# Designing a minibinder against a Phytophthora DJ-1/PfpI domain-containing protein

Target, a DJ-1/PfpI domain-containing protein from Phytophthora: MSTVEGEPRAVMIPIADGTEEIEAIAVADVLTRGGMKVTLASVGRKLQNIVTMSQGTKVQGDIAIEACVDLSFDLIMCPGGPGAQHLHDSPELITMLQKQKHQGRYYGGICAAPAVVLLPHDLLDSGPATTYPTY

Starting minibinder: MRRFVIVIAGNPPLPRLRPDDDDDDDDDDERMVRLLLRAMIRKAKLRGIKKFTIHVILYSYDDDDDDDDDVIVFTFDDDD

Folding the sequences together gives this model.
């Protein structure tokens, strides 16, 4: 069931080997409690969508990122940790983030993810996240 | 002090949070920002981090170098 009017906001959180567990899971938990529908999308073509996160926690994603390319989300939120490199390297995730930008939908990142995932793919223009002066 | 960063880009950009008035003006977008902030506070508490800041950066896709993106800094300190 895709997201339509009257349905909860749909959020995708991509996860990979090395993803920071608490950023992925705390965001998923809090947004779910807030009435949103959260999808954990595995990156890296992992068997059974199981990723081993930064502290060794094995988490099974709901779906592979390759199966998400035709789905629409109101927010794509990229967690940090060493796994952000795998997010950076995922052509499917980057394409989906570019679609979010072109469609005026939301995307973002936590801790390392803005610098590792978003900035190198021109998903953040100039601004505070690029360490230029603020007022 | 430990620094956490949340960046959210969108057009129009997500609204800034109002620290003193959160009961009657929260639309779905403002509530989403508050929930993301709550998730990062929960992360800090689970890690036992007592002194930290959370920088919430709200981007517009159409920004150039001269535009103001909203940066909101929340400071947490366990001093009594």
């Amino acid at each position: 069931m895709s997201t339509v009017e009257g349905e909860p906001r749909a959020v995708m959180i991509p996860i990979a080997d090395g993803t920071e567990e608490i950023e992925a899971i705390a965001v998923a938990d809090v947004l779910t409690r807030g009435g949103m529908k959260v999808t954990l999308a595995s990156v890296g073509r992992k068997l059974q969508n199981i990723v081993t996160m930064s502290q060794g926690t094995k988490v099974q994603g709901d779906i592979a990122i390759e199966a998400c390319v035709d789905l629409s989300f109101d927010l794509i939120m990229c967690p940090g940790g060493p796994g952000a490199q795998h997010l950076h390297d995922s052509p499917e995730l980057i394409t989906m983030l570019q679609k979010q930008k072109h469609q005026g939908r939301y995307y973002g990142g936590i801790c390392a993810a803005p610098a590792v995932v978003l900035l190198p793919h021109d998903l953040l223009d100039s601004g505070p996240a690029t360490t230029y002066p603020t007022y | 002090m430990r620094r956490f960063v949340i960046v959210i880009a969108g057009n129009p950009p997500l609204p800034r949070l109002r620290p003193d008035d959160d009961d009657d003006d929260d639309d779905d977008d403002e509530r989403m920002v508050r929930l993301l902030l709550r998730a990062m506070i929960r992360k800090a508490k689970l890690r036992g981090i007592k002194k930290f800041t959370i920088h919430v950066i709200l981007y517009s896709y159409d920004d150039d170098d001269d535009d103001d993106d909203d940066v909101i800094v929340f400071t947490f300190d366990d001093d009594d």

All structures and binding outcomes described here were predicted by computation, and none was measured.

## 1. A9Q and R38M

The variant with A9Q and R38M was predicted to bind much more weakly than the starting design, which remained the incumbent. Gln9, in the binder's first strand, kept alanine's backbone hydrogen bond and packing with target Tyr107, but nearby binder Val7 lost target Leu124. In the binder's helix, Arg38 had rested on target Val30, which Met38 only grazed. Crowding by the longer glutamine or looser helix packing could have contributed, though these small contact changes hardly explained so large a drop.

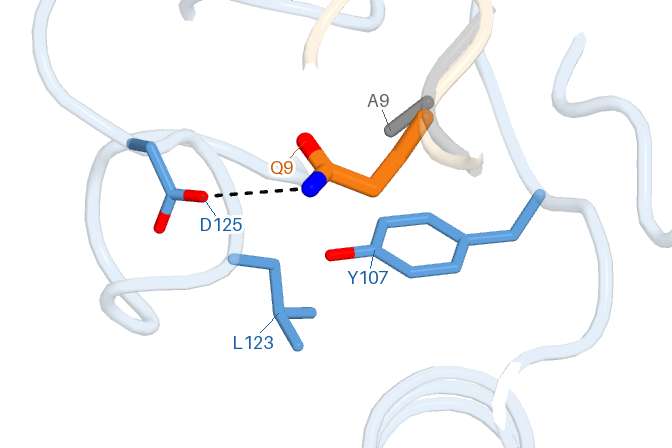
A9Q near target Tyr107, Leu123 and Asp125, with the old side chain gray, the new one orange and target residues blue. In every panel, a dashed line is a polar contact in that particular model; the text counts only contacts that most of the models share.

## 2. R42P and D68T

Combining R42P with D68T was expected to hurt binding badly. Arg42 in the binder's helix had formed a salt bridge with target Asp29, despite the like charge of target Arg33 nearby. Pro42 made no lasting contact, and binder Arg47 came away from target Ile22. Loop position 68 stayed off the target with either residue. Proline was the likelier cause, since it removes the charge and lacks the amide hydrogen that a helix needs.

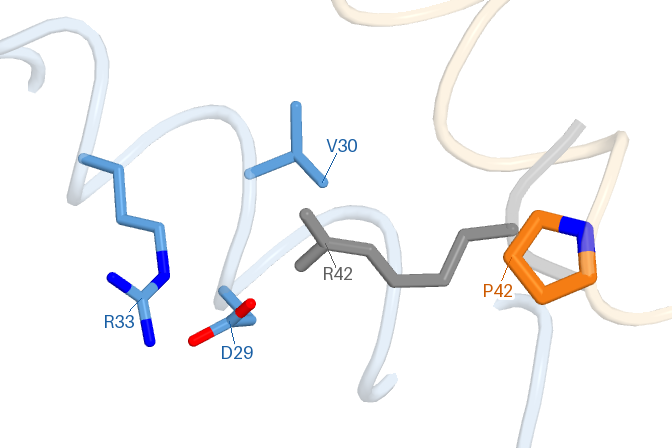
R42P beside target Asp29, Val30 and Arg33.

## 3. Y59F and D64E

Y59F and D64E left predicted binding about the same, and the incumbent stayed. Tyr59, in the binder's second strand, had lain against target Leu124 and the stretch from Gly127 to Ala129, hydrogen bonding to the backbone at Asp125 and Ala129. Phe59, lacking the hydroxyl, kept only Leu124, while Glu64 in the binder's loop just brushed target Asp125. The tyrosine's hydrogen bonds therefore seemed dispensable, unless another change offset their loss.

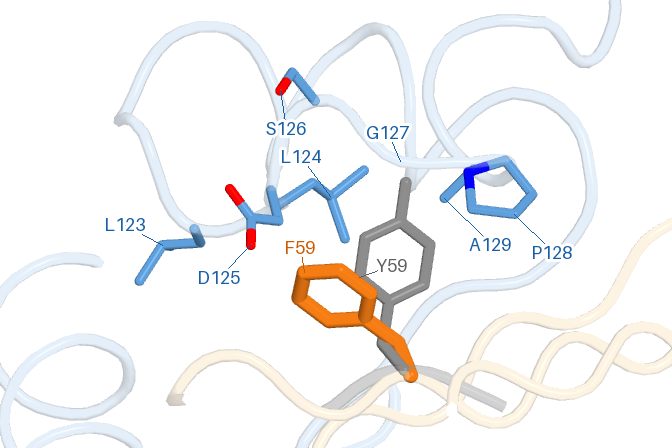
Y59F alongside the target segment from Leu123 to Ala129.

## 4. V7I and D64N

With V7I and D64N, no real change in binding was predicted, and neither mutation was kept. Ile7, in the binder's first strand, preserved valine's backbone hydrogen bond to target Gly109 and its packing with target Pro114 and Leu124, and also reached Ala129. Loop position 64 had no persistent contact before or after. The site apparently had room for an extra carbon on a β-branched side chain, without rewarding it.

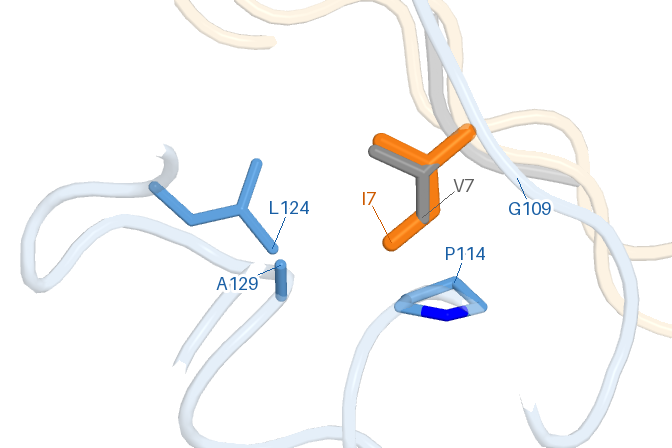
V7I among target Gly109, Pro114, Leu124 and Ala129.

## 5. K43I and D67V

The pair K43I and D67V was predicted to strengthen binding, and this variant became the incumbent. Lys43 in the binder's helix had touched target Ile22 and Glu23 and formed a salt bridge with the latter. Ile43 kept the packing and extended it to target Ala26. Binder Arg47 took over the salt bridge to Glu23, giving up its contact with target Ile22. In the binder's loop, Val67 met target Asp125, where Asp67 had made no stable contact, and in the first strand Ile6 gained target Met77.

Isoleucine plausibly suited the nonpolar patch on the target's helix, while removing an aspartate may have eased repulsion near target Asp125. The credit could not be divided between them.

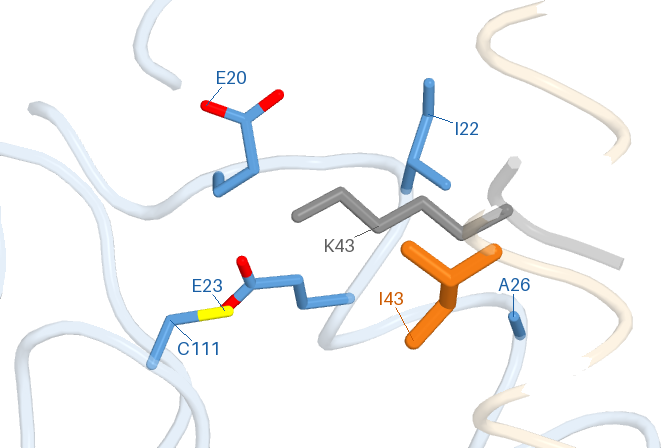
K43I near target Glu20, Ile22, Glu23 and Ala26.

## 6. I6E and Y61P

A variant carrying I6E and Y61P was expected to be a far weaker binder than the new incumbent. It could not be placed reliably on the target, so only the old contacts offered clues. Ile6, in the binder's first strand, had nestled against target Met77 and Ile110, where a charged glutamate would probably be costly to bury. Tyr61, in a binder loop, had touched target Lys101 and hydrogen bonded to the target backbone at Leu123 and Asp125. This variant alone could not show which change mattered.

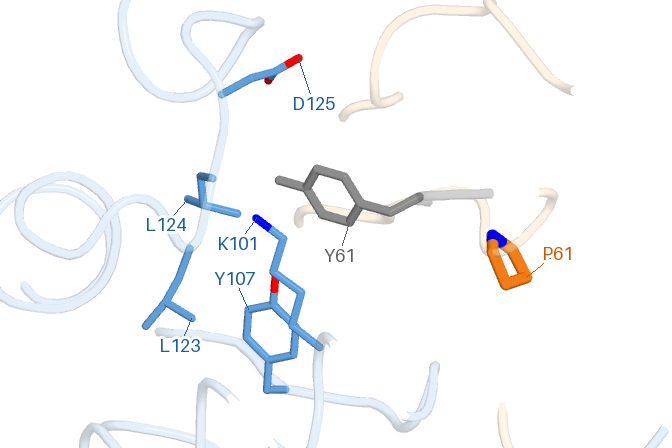
Y61P, with the variant laid onto the earlier design's pose, near target Lys101, Tyr107, Leu123 and Asp125.

## 7. R31A and L36F

R31A and L36F, both in the binder's helix, were predicted to weaken binding sharply. Arg31 had hydrogen bonded to the backbone of target Gly34, and Ala31 no longer engaged the target. Phe36 retained leucine's contacts with target Leu31, Leu75 and Met77 and added Val27, but binder Ile6 lost target Met77 and binder Met32 lost target Leu75. The ring may have pushed its neighbors out of an already filled hydrophobic site, although the missing arginine could equally have mattered.

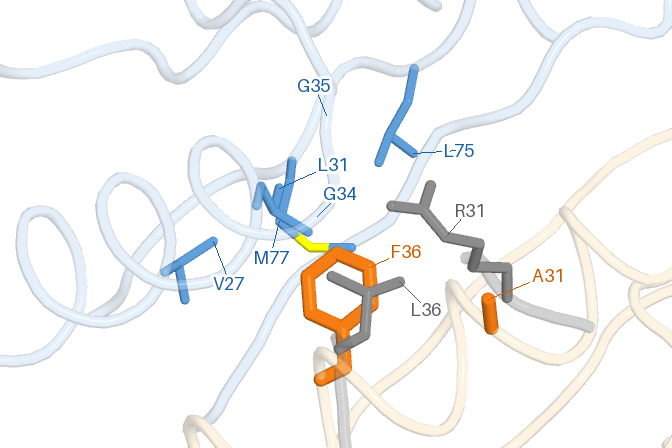
L36F and R31A with target Val27, Leu31, Gly34, Leu75 and Met77.

## 8. R3Y and V7L

Predicted binding fell steeply with R3Y and V7L, both in the binder's first strand. Arg3 had only skimmed target Tyr132 and Pro133, and Tyr3 found no regular partner. Leu7 lost valine's backbone hydrogen bond to target Gly109 and its packing with Pro114 and Leu124, making only glancing contact with Tyr107 and Gly108. Binder Val5 also lost its backbone bond to target Cys111, and binder Ile6 lost both hydrophobic partners.

The strand pairing had largely come apart. Since isoleucine had been tolerated at position 7, this suggested a need for β-branching, which favors strand geometry, though R3Y could not be excluded.

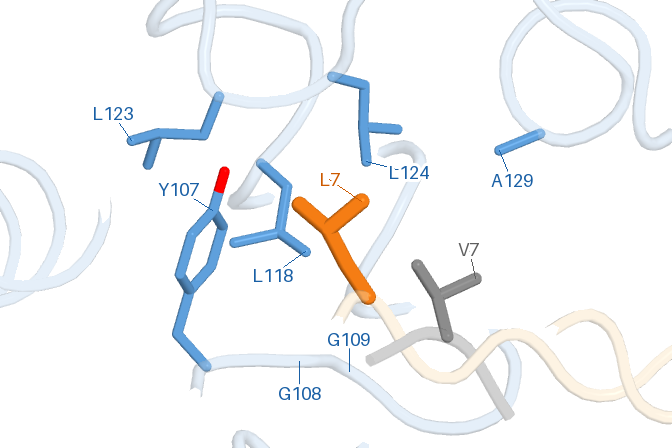
V7L near target Tyr107, Gly108, Gly109 and Leu124.

## 9. F4Y and I6E

Introducing F4Y and I6E into the binder's first strand was expected to hurt greatly, and no dependable model of the complex emerged. Phe4 had been in only marginal contact with target Cys111, whereas Ile6 had been seated against target Met77 and Ile110. The added hydroxyl at position 4 was the milder change, and a second collapse with Glu6 pointed toward the charge.

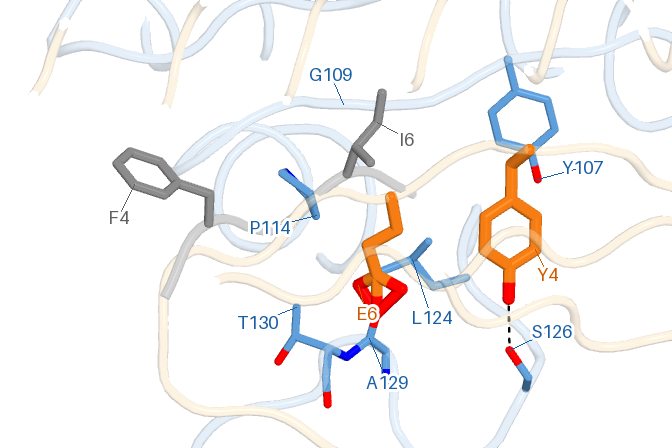
I6E and F4Y, with target Tyr107, Gly109, Pro114 and Leu124.

## 10. I6H and A9L

The I6H and A9L variant was predicted to be a much weaker binder, with its position on the target left uncertain. Histidine put a polar ring where binder Ile6 had met target Met77 and Ile110. Further along the strand, leucine added bulk where binder Ala9 had fitted against target Tyr107 and bonded to its backbone. Either could have disturbed the strand pairing.

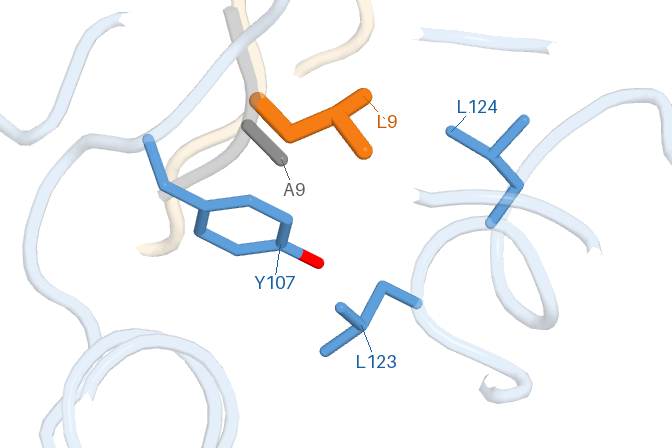
A9L beside target Tyr107, Leu123 and Leu124.

## 11. N11I and M32W

Together, N11I and M32W were predicted to weaken binding considerably. In the loop after the binder's first strand, Ile11 still touched target Gly104 but lacked the backbone hydrogen bond that Asn11 had made to it. In the binder's helix, Trp32 met the same target residues as methionine: Arg9, Met36, Leu75 and Tyr106. However, binder Ile6, Ile8 and Arg38 lost target Met77, Tyr106 and Val30, respectively. The rigid indole may have wedged the surfaces apart where flexible methionine had fitted, but its effect was not isolated.

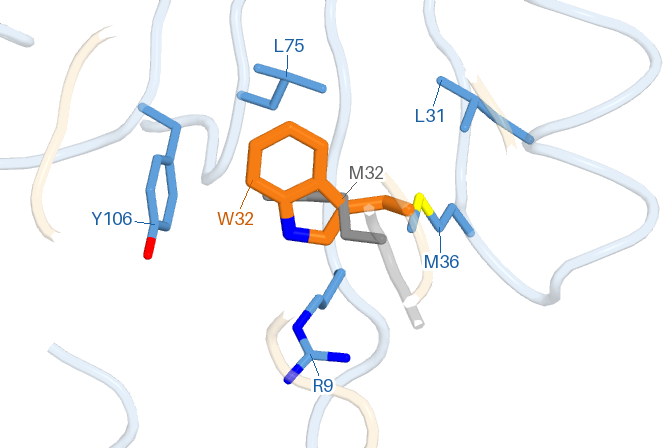
M32W among target Arg9, Leu31, Met36, Leu75 and Tyr106.

## 12. N11V and Y61P

N11V with Y61P was expected to give a stronger binder, and the variant took over as incumbent with K43I and D67V still in place. Both new mutations lay in binder loops. Val11 exchanged asparagine's contacts with target Gly104 for packing against target Tyr106. Binder Asp29 also settled against that ring, while binder Ile8, Pro12 and Leu14 let go of it. Pro61 kept target Lys101 but lost tyrosine's hydrogen bonds, and binder Tyr59 gained one to target Asp125.

Valine may have offered the aromatic ring a compact nonpolar partner, and proline may have stiffened its loop. Proline's acceptability here also made I6E the likelier cause of the drop in variant 6.

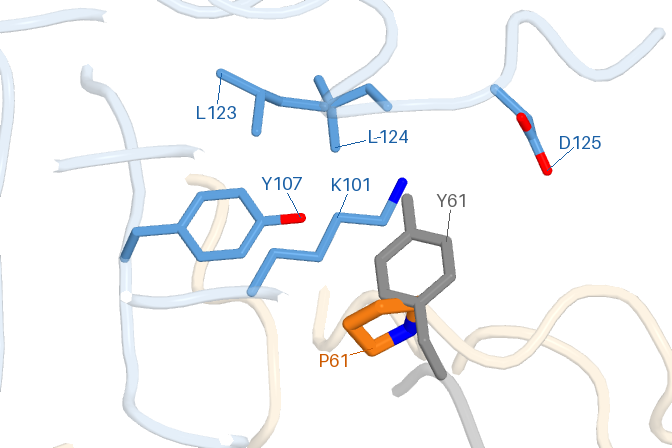
Y61P near target Lys101, Tyr107, Leu123, Leu124 and Asp125.

## 13. A39S and P61I

A39S and P61I were predicted to weaken binding, though less drastically than the earlier losses. Ser39 in the binder's helix kept alanine's contacts with target Val27 and Val30, bringing a hydroxyl to a nonpolar surface. In the binder's loop, Ile61 touched target Tyr107 as well as Lys101, but binder Tyr59 lost its new hydrogen bond to target Asp125. The cost may have come from burying the hydroxyl or from relaxing the loop.

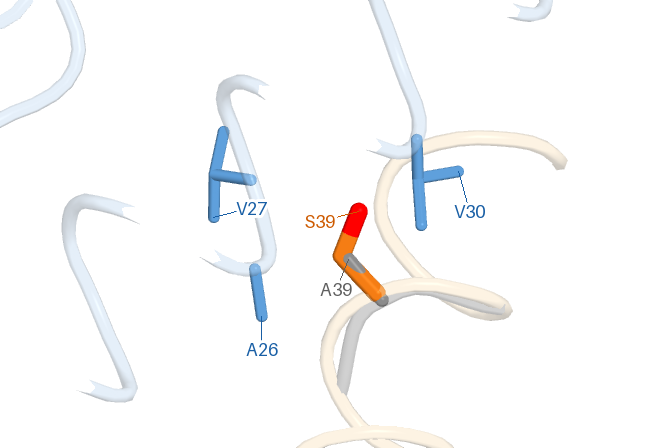
A39S facing target Ala26, Val27 and Val30.

## 14. I6E and D65G

Pairing I6E with D65G was expected to hurt binding severely, and the complex could not be modelled with confidence. Asp65, in a binder loop, had had no consistent contact to lose, whereas the strand's Ile6 had still been lodged against target Met77 and Ile110. Glutamate had now given the same result with three different partners, strongly suggesting that this site needed a hydrophobic side chain.

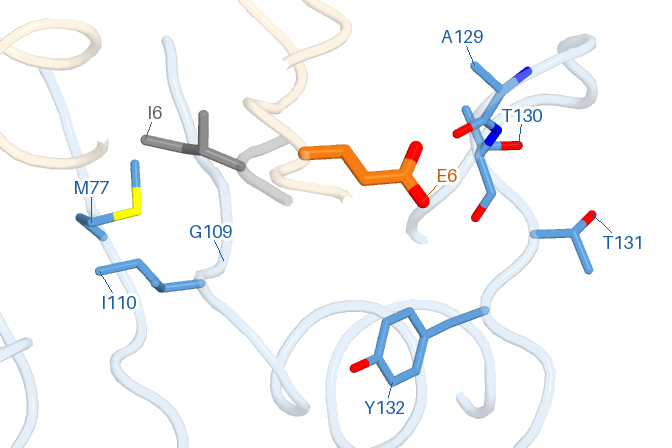
I6E with target Met77, Gly109 and Ile110.

## 15. G10A and D65G

The G10A and D65G variant was predicted to bind far more weakly. Gly10, just past the binder's first strand, had lightly touched target Tyr106. Ala10 lay against target Gly104 instead, and Gly65 remained clear of the target. The binder shifted, losing the hydrogen bond from its Asp28 backbone to target Arg9 and the contact between its Pro61 and target Lys101. Position 10 may have needed glycine's small size or backbone freedom, although added flexibility at 65 could also have hurt.

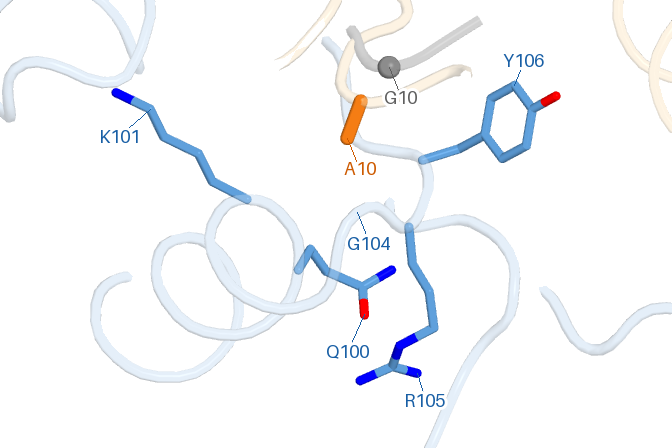
G10A near target Lys101, Gly104, Arg105 and Tyr106.

## 16. A9L and I43L

With A9L and I43L, a large loss of binding was predicted, and no trustworthy binding arrangement was found. Binder Ala9 had paired with target Tyr107, and Ile43 had covered target Ile22, Glu23 and Ala26. Leucine at 43 was a conservative change in a helix, whereas every variant that enlarged position 9 had fared badly. Crowding beside target Tyr107 was thus the more plausible explanation.

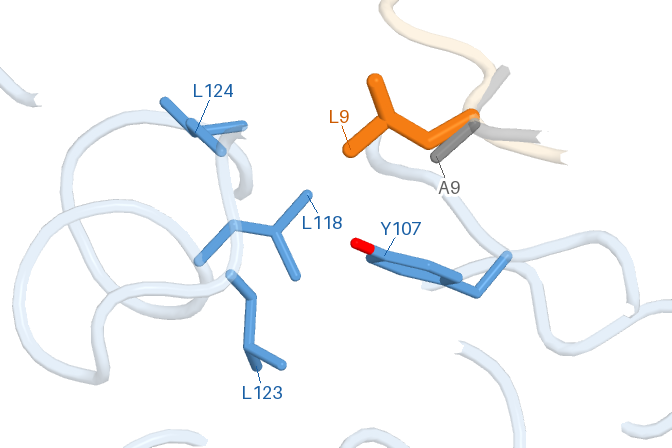
A9L with target Tyr107, Leu118, Leu123 and Leu124.

## The final design

The best design was variant 12, carrying N11V, K43I, Y61P and D67V. Its interface was modelled with confidence, and it was predicted to bind much more strongly than the starting design.

Final minibinder: MRRFVIVIAGVPPLPRLRPDDDDDDDDDDERMVRLLLRAMIRIAKLRGIKKFTIHVILYSPDDDDDVDDDVIVFTFDDDD

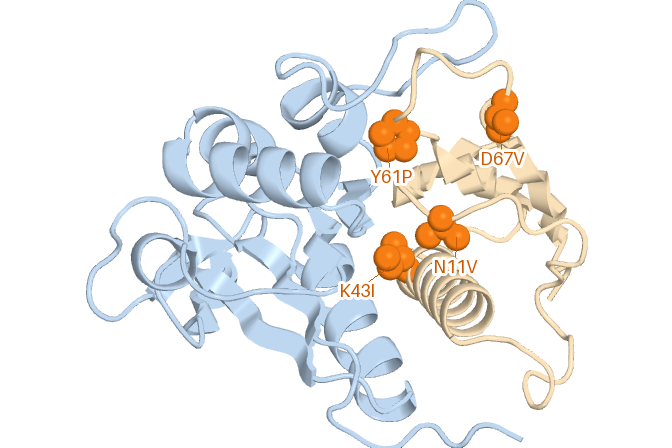
The whole final complex, with the target pale blue, the binder pale orange and side chains that differ from the start as orange spheres.

## What this target wants from a binder

The predictions favored a strand paired with the target's own, with binder positions 5, 7 and 9 making backbone hydrogen bonds to target Cys111, Gly109 and Tyr107. They favored hydrophobic isoleucine at 6 against target Met77 and Ile110, β-branched valine or isoleucine at 7, small alanine at 9 and glycine at 10.

Along the binder's helix, they favored modestly sized nonpolar side chains: Met32, Leu35, Leu36, Ala39, Met40 and Ile43, covering the target's helix from Ile22 to Gly34 and its neighboring strands. Charged residues bordered this surface, with binder Asp29 bridging to target Arg9, binder Arg42 to target Asp29, and binder Arg47 to target Glu20 and Glu23. Binder Arg31 bonded to the backbone of target Gly34. In the binder's loops, Val11 and Pro61 were favored as a pair, while position 64 tolerated conservative changes.

The changes to avoid, as far as paired mutations could show, were charged or polar residues at 6, leucine at 7, extra bulk at 9 or 10, large aromatics at 32 or 36, a hydroxyl at 39 and proline within the helix.